Side-chain replacements in a nanobody modelled against a cupin family protein

The starting design was a 120-residue nanobody (VHH), set mainly by its CDR3 against a quercetin dioxygenase-like cupin family protein from Actinomycetes. Every structure and binding effect described here was computed, not measured. Residues are numbered sequentially along each chain rather than by an antibody scheme.

Target sequence: MPEIPKLTHVVIDTVETSDIAPGIVRRGLPGGALAARAFDFAPGTTWPEPDHHATDELIYVAEGELLDNGQTFPAGSFLHYHPGSVHQPGTRTGTRILVFSLPHPTPAT

Starting nanobody sequence: QVQLVETGGGLVQAGGSLRLSCAASGNILSKYSMGWFRQAPGKQRELVAAITRRGTTNYADSVKGRFTISRDNTKGSVYLQMNSLKPEDTAVYYCAAITISLSEPLEEYWGRGTQVTVSS

In silico complex, binder last:
């Protein structure tokens, strides 16, 4: 008998938004054990304060550009922020970024 | 358990002022960023002001220079001072506690809301 694929499909634009700050909205995406989300930044916005994180953070710049740590990252950029990084992303012209969080592997003892 | 209770709404004439208060139960102010949202009839809810745990504030363009958000960690309260009120500021105003993190799961808690009506 054929098996039905276990798939969750969303169109990102249809996902309910949560307002994080003026001009910044978040959409939760399906990721299973991984945390997956999209953020839309309106032109001229910046994350409200430096973001500290203890785990790996993967960012894909899907649209526009991301300004972070004095650098500009165009659409198509894939960023790996290592554990303990501090950054405060923003944009001049607007951006959509996809963010994925990966837990650190536990060292073998 | 997290509970948020808004007070200070009412009827005010255009050009007037109101101060909204949000009493937060538990130790919520130490854990979350706080925001004021508003929703006018037939419109989507919008964020008008936010304040982080560290005290950084952000405002919607429509209220900049007129509204001021503040917090009092000792009283467990968040305030919205609204000056130079306009009829378009008429809405139900909600206090919310939210997680601001690129990496952590979103947590949101909402109050019941308080009505602000600005007459011309």
């Amino acid at each position: 008998m054929p098996e039905i694929p276990k798939l969750t499909h969303v169109v990102i634009d249809t996902v309910e938004t949560s307002d994080i700050a003026p001009g910044i909205v978040r959409r939760g995406l399906p990721g299973g054990a991984l945390a997956a989300r999209a953020f839309d930044f309106a032109p001229g916005t910046t994350w409200p304060e430096p973001d500290h994180h203890a785990t790996d953070e993967l960012i894909y710049v899907a649209e526009g550009e991301l300004l972070d740590n004095g650098q500009t990252f165009p659409a198509g950029s894939f960023l790996h922020y290592h554990p303990g990084s501090v950054h405060q992303p923003g944009t001049r012209t607007g951006t959509r970024i996809l963010v994925f969080s990966l837990p650190h592997p536990t060292p073998a003892t | 358990q997290v509970q948020l209770v808004e007070t200070g709404g009412g009827l005010v004439q255009a050009g007037g002022s109101l101060r909204l208060s949000c009493a937060a139960s538990g130790n919520i102010l130490s854990k979350y960023s706080m925001g004021w949202f508003r929703q006018a009839p037939g419109k989507q809810r919008e964020l008008v002001a936010a304040i982080t745990r560290r005290g950084t504030t952000n405002y919607a363009d429509s209220v900049k220079g007129r509204f001021t958000i503040s917090r009092d960690n000792t009283k467990g309260s968040v305030y919205l001072q609204m000056n130079s009120l306009k009829p378009e500021d008429t809405a139900v105003y909600y206090c919310a506690a939210i997680t601001i993190s690129l990496s952590e799961p979103l947590e949101e808690y909402w109050g019941r809301g308080t009505q602000v009506t600005v007459s011309s």

In CDR3, L102 lay among target F39, W47, D51, E57 and P89, flanked by I100 on target I20, W47 and P48 and by S103 at target E57. L106 rested on target R26, and E108 hydrogen-bonded to target S18. From CDR2, T52 hydrogen-bonded to target E49, while N58 and framework residues F37 and L47 covered target D19, A21 and P22.

Every replacement below was made in the nanobody. Each design was built on and compared with the best so far, termed the reference, which was initially the starting design.

1. L106Y exchanged the CDR3 leucine resting on target R26 for tyrosine. Judged against the reference, it conferred diminished predicted binding and was dropped. No reliable pose emerged. Tyrosine can stack on arginine, but its rigid ring may have fitted this site less well than leucine.

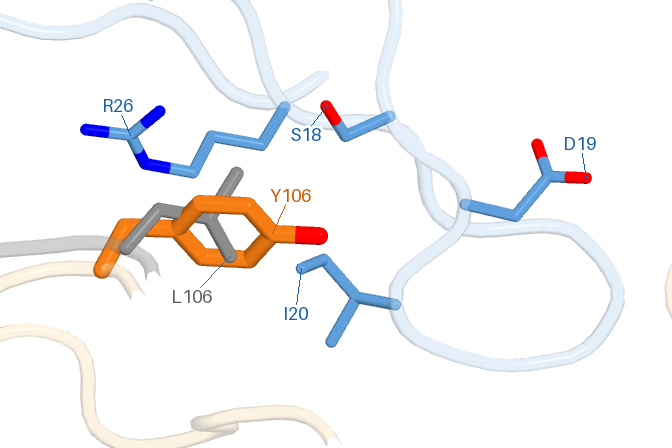
L106Y near target S18, D19, I20 and R26, with the old side chain gray, the new one orange and target residues blue. These views use one predicted model apiece and draw its polar contacts as dashes; the text goes by what most predictions agree on, which may be fewer bonds.

2. N58Y, T99W and S101T were introduced together. N58 had lain against target P22, while T99 had only grazed target I20, and the nanobody's S101 target F39, W47 and D51. With these replacements, the nanobody was predicted to bind less avidly, and they were set aside. Its placement was uncertain; the added bulk may have caused crowding, but no single replacement could be blamed.

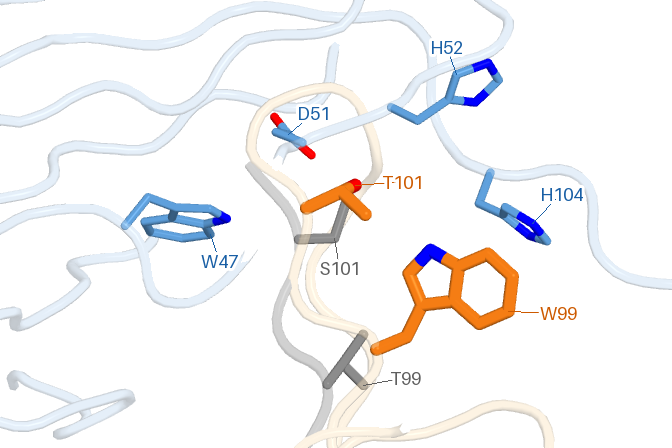
S101T and T99W with target W47, D51, H52 and H104.

3. L102Y replaced the leucine enclosed by target F39, W47, D51, E57 and P89, whose backbone hydrogen-bonded to target R37 and D51. The computed verdict was destabilizing for binding, and leucine stayed. No dependable pose was found, possibly because a phenol ring was too large for the pocket.

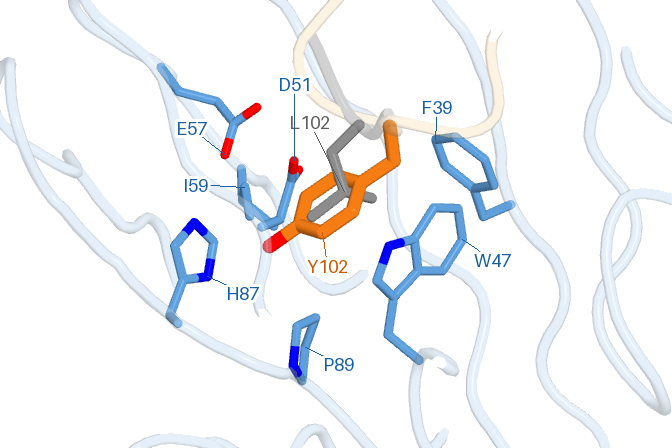
L102Y among target F39, W47, D51, E57, H87 and P89.

4. N58S shortened the CDR2 side chain lying against target P22. The nanobody bearing it was predicted to engage the target more tightly than the reference did, and became the new reference. Serine kept the proline contact. A smaller polar group may have sat more easily beside that nonpolar ring, although the contacts themselves did not explain the gain.

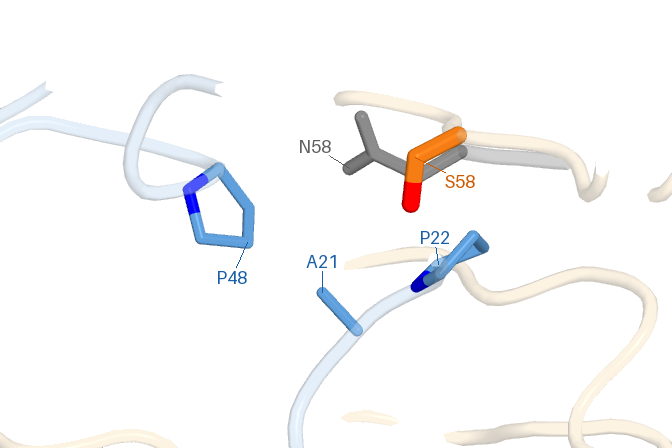
N58S beside target A21, P22 and P48.

5. L102F put phenylalanine in place of the leucine nestled against target F39, W47, D51 and P89. In a word, the prediction was worse, and the replacement was discarded. The complex could not be modelled with confidence. Since phenylalanine lacks tyrosine's hydroxyl, the aromatic ring itself was the likely difficulty in both designs.

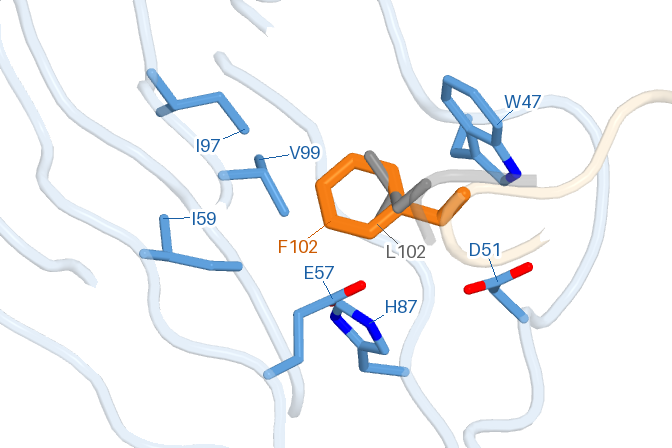
L102F among target W47, D51, E57, I59, H87 and V99.

6. A50K placed lysine at a CDR2 position where alanine had made no consistent contact with the target. Relative to the reference, it conferred greatly diminished predicted binding and was rejected. No trustworthy pose resulted. A long, charged side chain probably lacked room near target P22, suggesting that a position without contacts need not be free to grow.

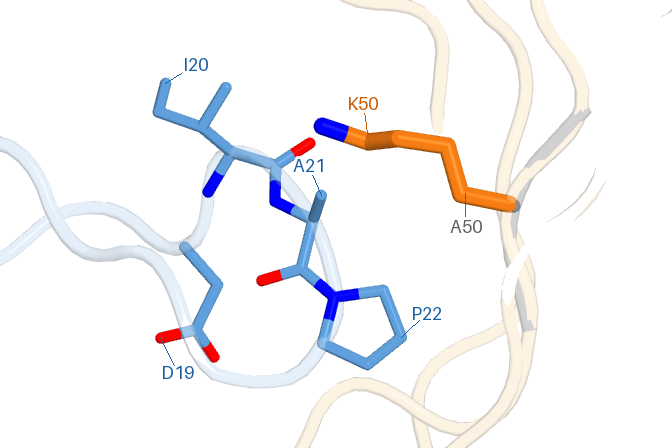
A50K, laid onto the earlier design's pose, with target D19, I20, A21 and P22.

7. T56R, S103N and L106Y were combined. T56 had brushed target P48, S103 had hydrogen-bonded to target E57 and through its backbone to target R37, and L106 had rested on target R26. With this set, the nanobody was expected to bind far less avidly, and the reference stood. The pose was unresolved. L106Y had been unfavorable alone, but the shares of the other two could not be separated.

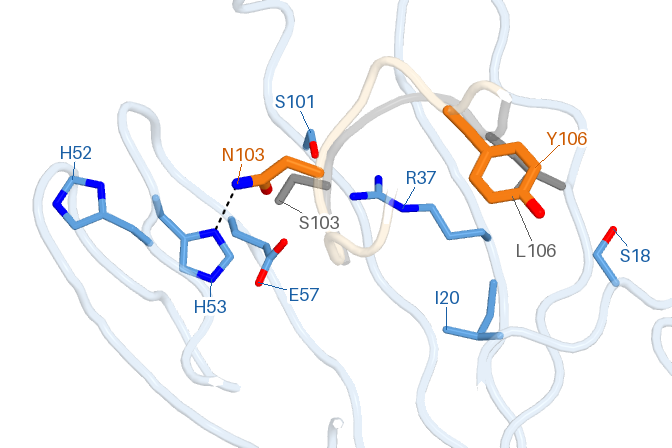
S103N and L106Y with target S18, I20, R37, H53, E57 and S101.

8. I100L moved the branch point of the CDR3 side chain contacting target I20, W47 and P48. It was computed to be strongly stabilizing for binding and was carried forward. Leucine remained on target W47 and P48 but left I20, and the backbone of nanobody L102 lost its hydrogen bond to target D51. These losses did not explain the gain; branching farther from the backbone perhaps let the loop settle more comfortably against the two rings.

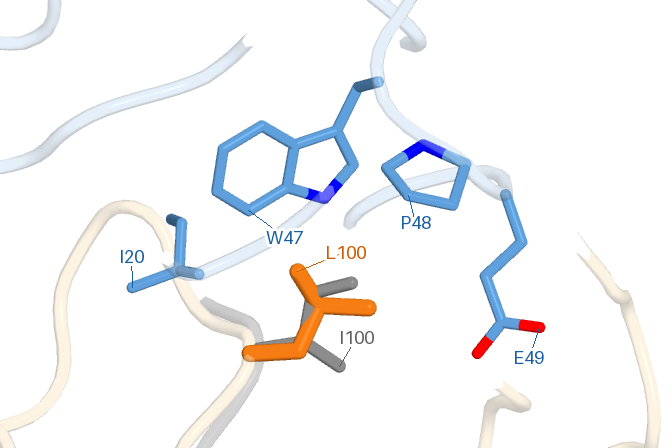
I100L beside target I20, W47, P48 and E49.

9. A50T, T57P and S103I were made together. A50 had by now been skimming target P22, T57 had lacked a stable contact, and S103 had hydrogen-bonded to target H53 and E57, and by its backbone to target R37. The nanobody bearing all three was predicted to engage the target more tightly and became the reference. T50 now pressed on target P22, while P57 still had no regular partner. I103 kept the backbone bond and traded the side-chain hydrogen bonds for packing against target H53, E57 and S101. Closer packing plausibly helped, though the credit belonged to the set.

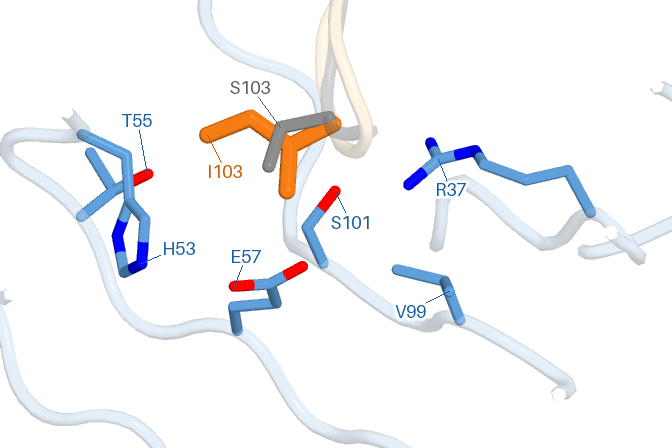
S103I with target R37, H53, T55, E57, V99 and S101.

10. Y59K, S101G and L102D came in one design. Y59 had lightly touched target P22, and the nanobody's S101 target F39, W47 and D51, while L102 had filled its pocket. Put briefly, predicted binding was much worse, and none was retained. No credible pose was obtained. Aspartate would have traded hydrophobic packing for a negative charge near target D51 and E57, a plausible cause that was not tested alone.

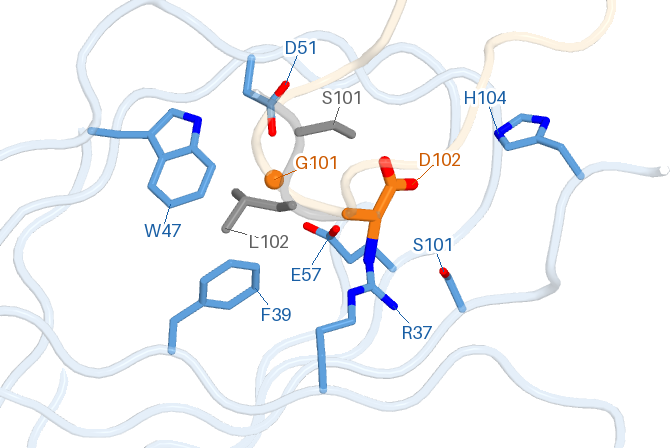
L102D and S101G with target R37, F39, W47, D51 and E57.

11. L100F substituted phenylalanine for the leucine on target W47 and P48. Against the reference, it conferred sharply diminished predicted binding, so leucine remained. The model reached no firm placement. Although aromatic rings often pair well with tryptophan and proline, this site, already sensitive to the difference between two isomers, apparently needed a particular aliphatic shape.

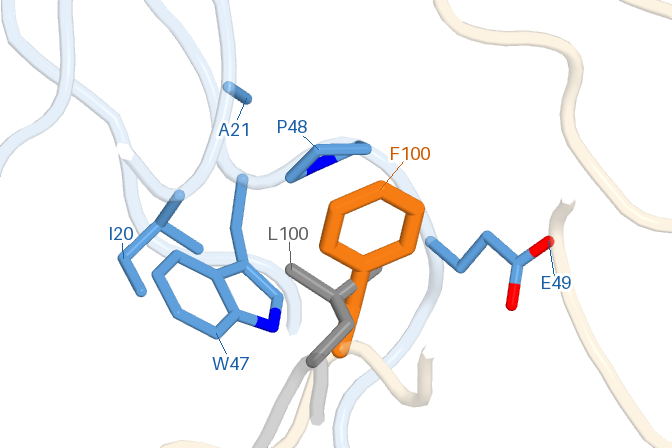
L100F near target I20, A21, W47, P48 and E49.

12. I103A trimmed the isoleucine lying against target H53, E57 and S101 to a methyl group. With alanine, the nanobody was expected to bind less avidly, and the design was not kept. The backbone still bonded to target R37 and added a hydrogen bond to target S101, but the packing disappeared. Filling this space evidently mattered more than the extra bond.

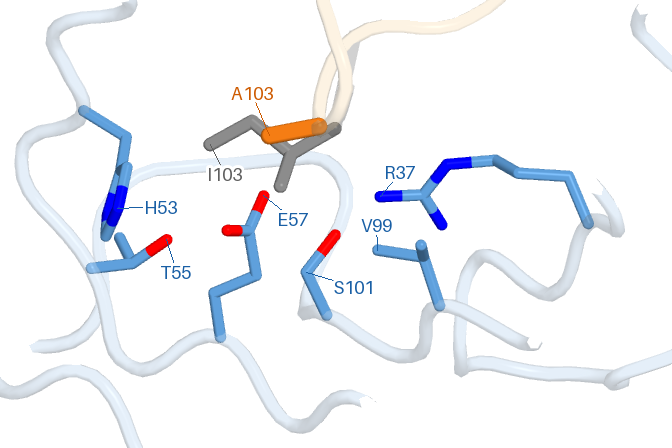
I103A with target R37, H53, E57 and S101.

13. I103L rearranged that same side chain, between target H53, E57 and S101, without changing its size. The computed verdict was strongly destabilizing, and isoleucine was retained. Leucine kept the backbone bond to target R37 and contact with H53 and E57, but lost target S101. Meanwhile, nanobody L102 left target D51 and gained target V99. Leucine's shape may thus have displaced its neighbor, which would explain why it fared worse than alanine.

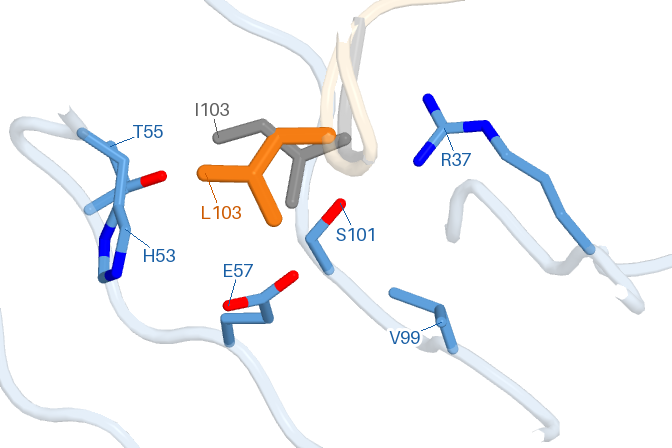
I103L with target R37, H53, E57, V99 and S101.

14. T56V swapped a hydroxyl for a methyl group on a CDR2 residue that only brushed target P48 and E49. The nanobody bearing it was predicted to engage the target about as tightly as the reference, which was left unchanged. Valine made the same glancing contacts, suggesting that the hydroxyl contributed little at this edge of the interface.

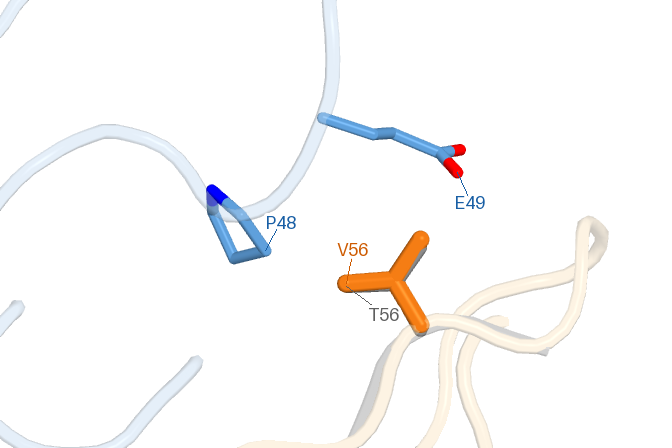
T56V beside target P48 and E49.

15. T99K introduced lysine where threonine had grazed target I20. The prediction came to one word, worse, and threonine stayed. Lysine found no lasting partner, although nanobody L106 gained contact with target S18. The contacts offered little explanation; the β-branched threonine may have helped to hold CDR3 in shape.

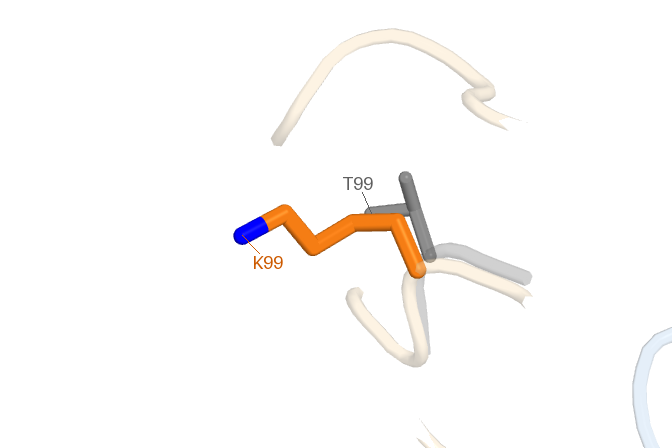
Close-up of T99K, with no target residue near enough to be drawn.

16. L102R put arginine in place of the leucine surrounded by target F39, W47, D51, E57 and P89. Compared with the reference, it conferred much weaker predicted binding and was abandoned. No convincing pose was produced. Despite the nearby acidic residues, the pocket seemed to require a compact hydrophobic group, consistent with the aromatic and aspartate designs.

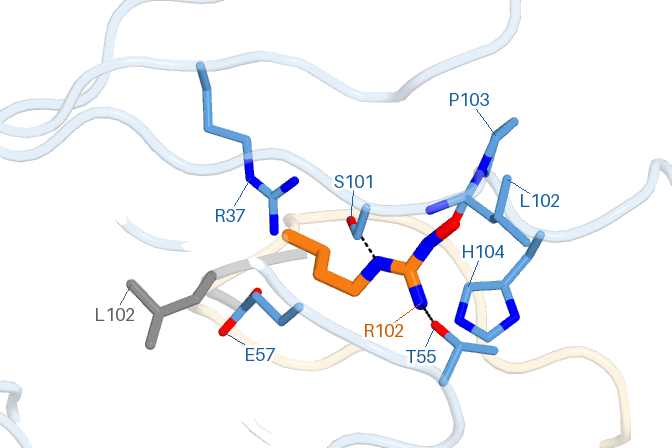
L102R with target R37, T55, E57, S101 and H104.

17. I103V removed one carbon from the isoleucine contacting target H53, E57 and S101. With valine, the nanobody was expected to bind much as before, and the reference was kept. Valine lost target H53 but preserved the packing on target E57 and S101 and the backbone bond to target R37. Set beside alanine and leucine, this suggested that β-branching mattered more than length.

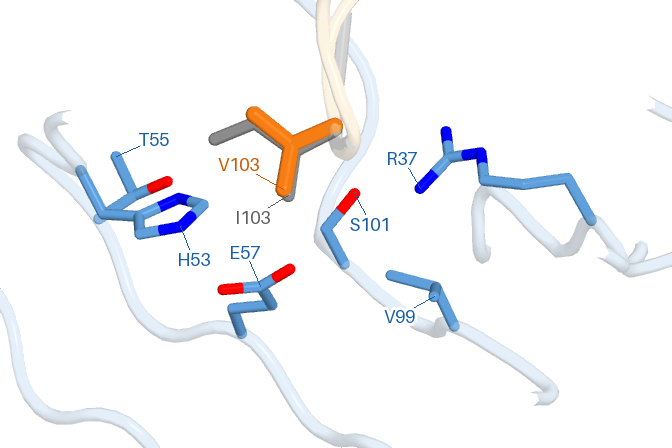
I103V with target R37, H53, E57 and S101.

18. R54K exchanged one basic residue for another where CDR2 lay against target E49. It was computed to be roughly neutral for binding and was not adopted. Lysine maintained the contact, so arginine's guanidinium group appeared dispensable; whether the charge itself mattered was not tested.

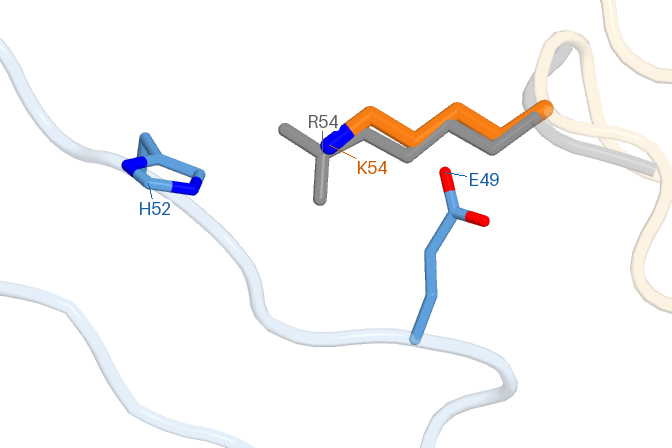
R54K near target E49 and H52.

The best design overall was design 9, carrying A50T, T57P, N58S, I100L and S103I. Its predicted binding was far better than that of the starting design, and its interface was modelled with confidence.

Final nanobody sequence: QVQLVETGGGLVQAGGSLRLSCAASGNILSKYSMGWFRQAPGKQRELVATITRRGTPSYADSVKGRFTISRDNTKGSVYLQMNSLKPEDTAVYYCAAITLSLIEPLEEYWGRGTQVTVSS

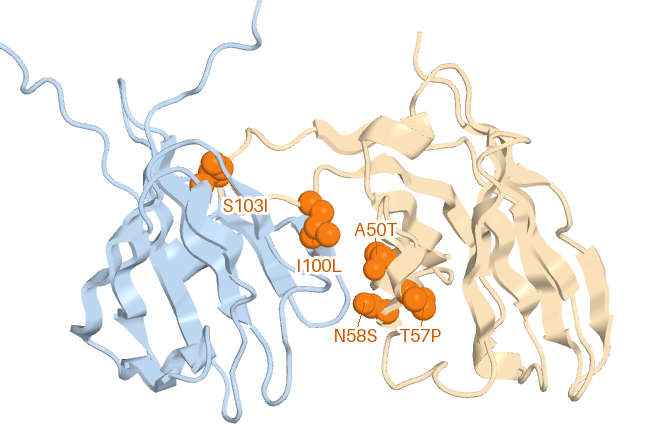
The final complex, with the target pale blue, the nanobody pale orange and side chains that differ from the start as orange spheres.

For this target, the predictions favored closely fitted aliphatic side chains in CDR3: leucine at 100 on target W47 and P48, leucine at 102 in the pocket by target F39, W47 and P89, and isoleucine or valine at 103 against target E57 and S101. The backbones of 102 and 103 anchored the loop to target R37, and leucine was preferred to tyrosine at 106, on target R26. Around target P22, the models favored small side chains, serine at 58 and, as part of a combination, threonine at 50. Nanobody F37, L47 and I98 covered target D19 to P22, and T52 hydrogen-bonded to target E49, but these were never varied. Positions 54 and 56 tolerated conservative replacements. The predictions argued against aromatic rings at 100 and 102, charge at 102, lysine at 50 or 99, and alanine or leucine at 103.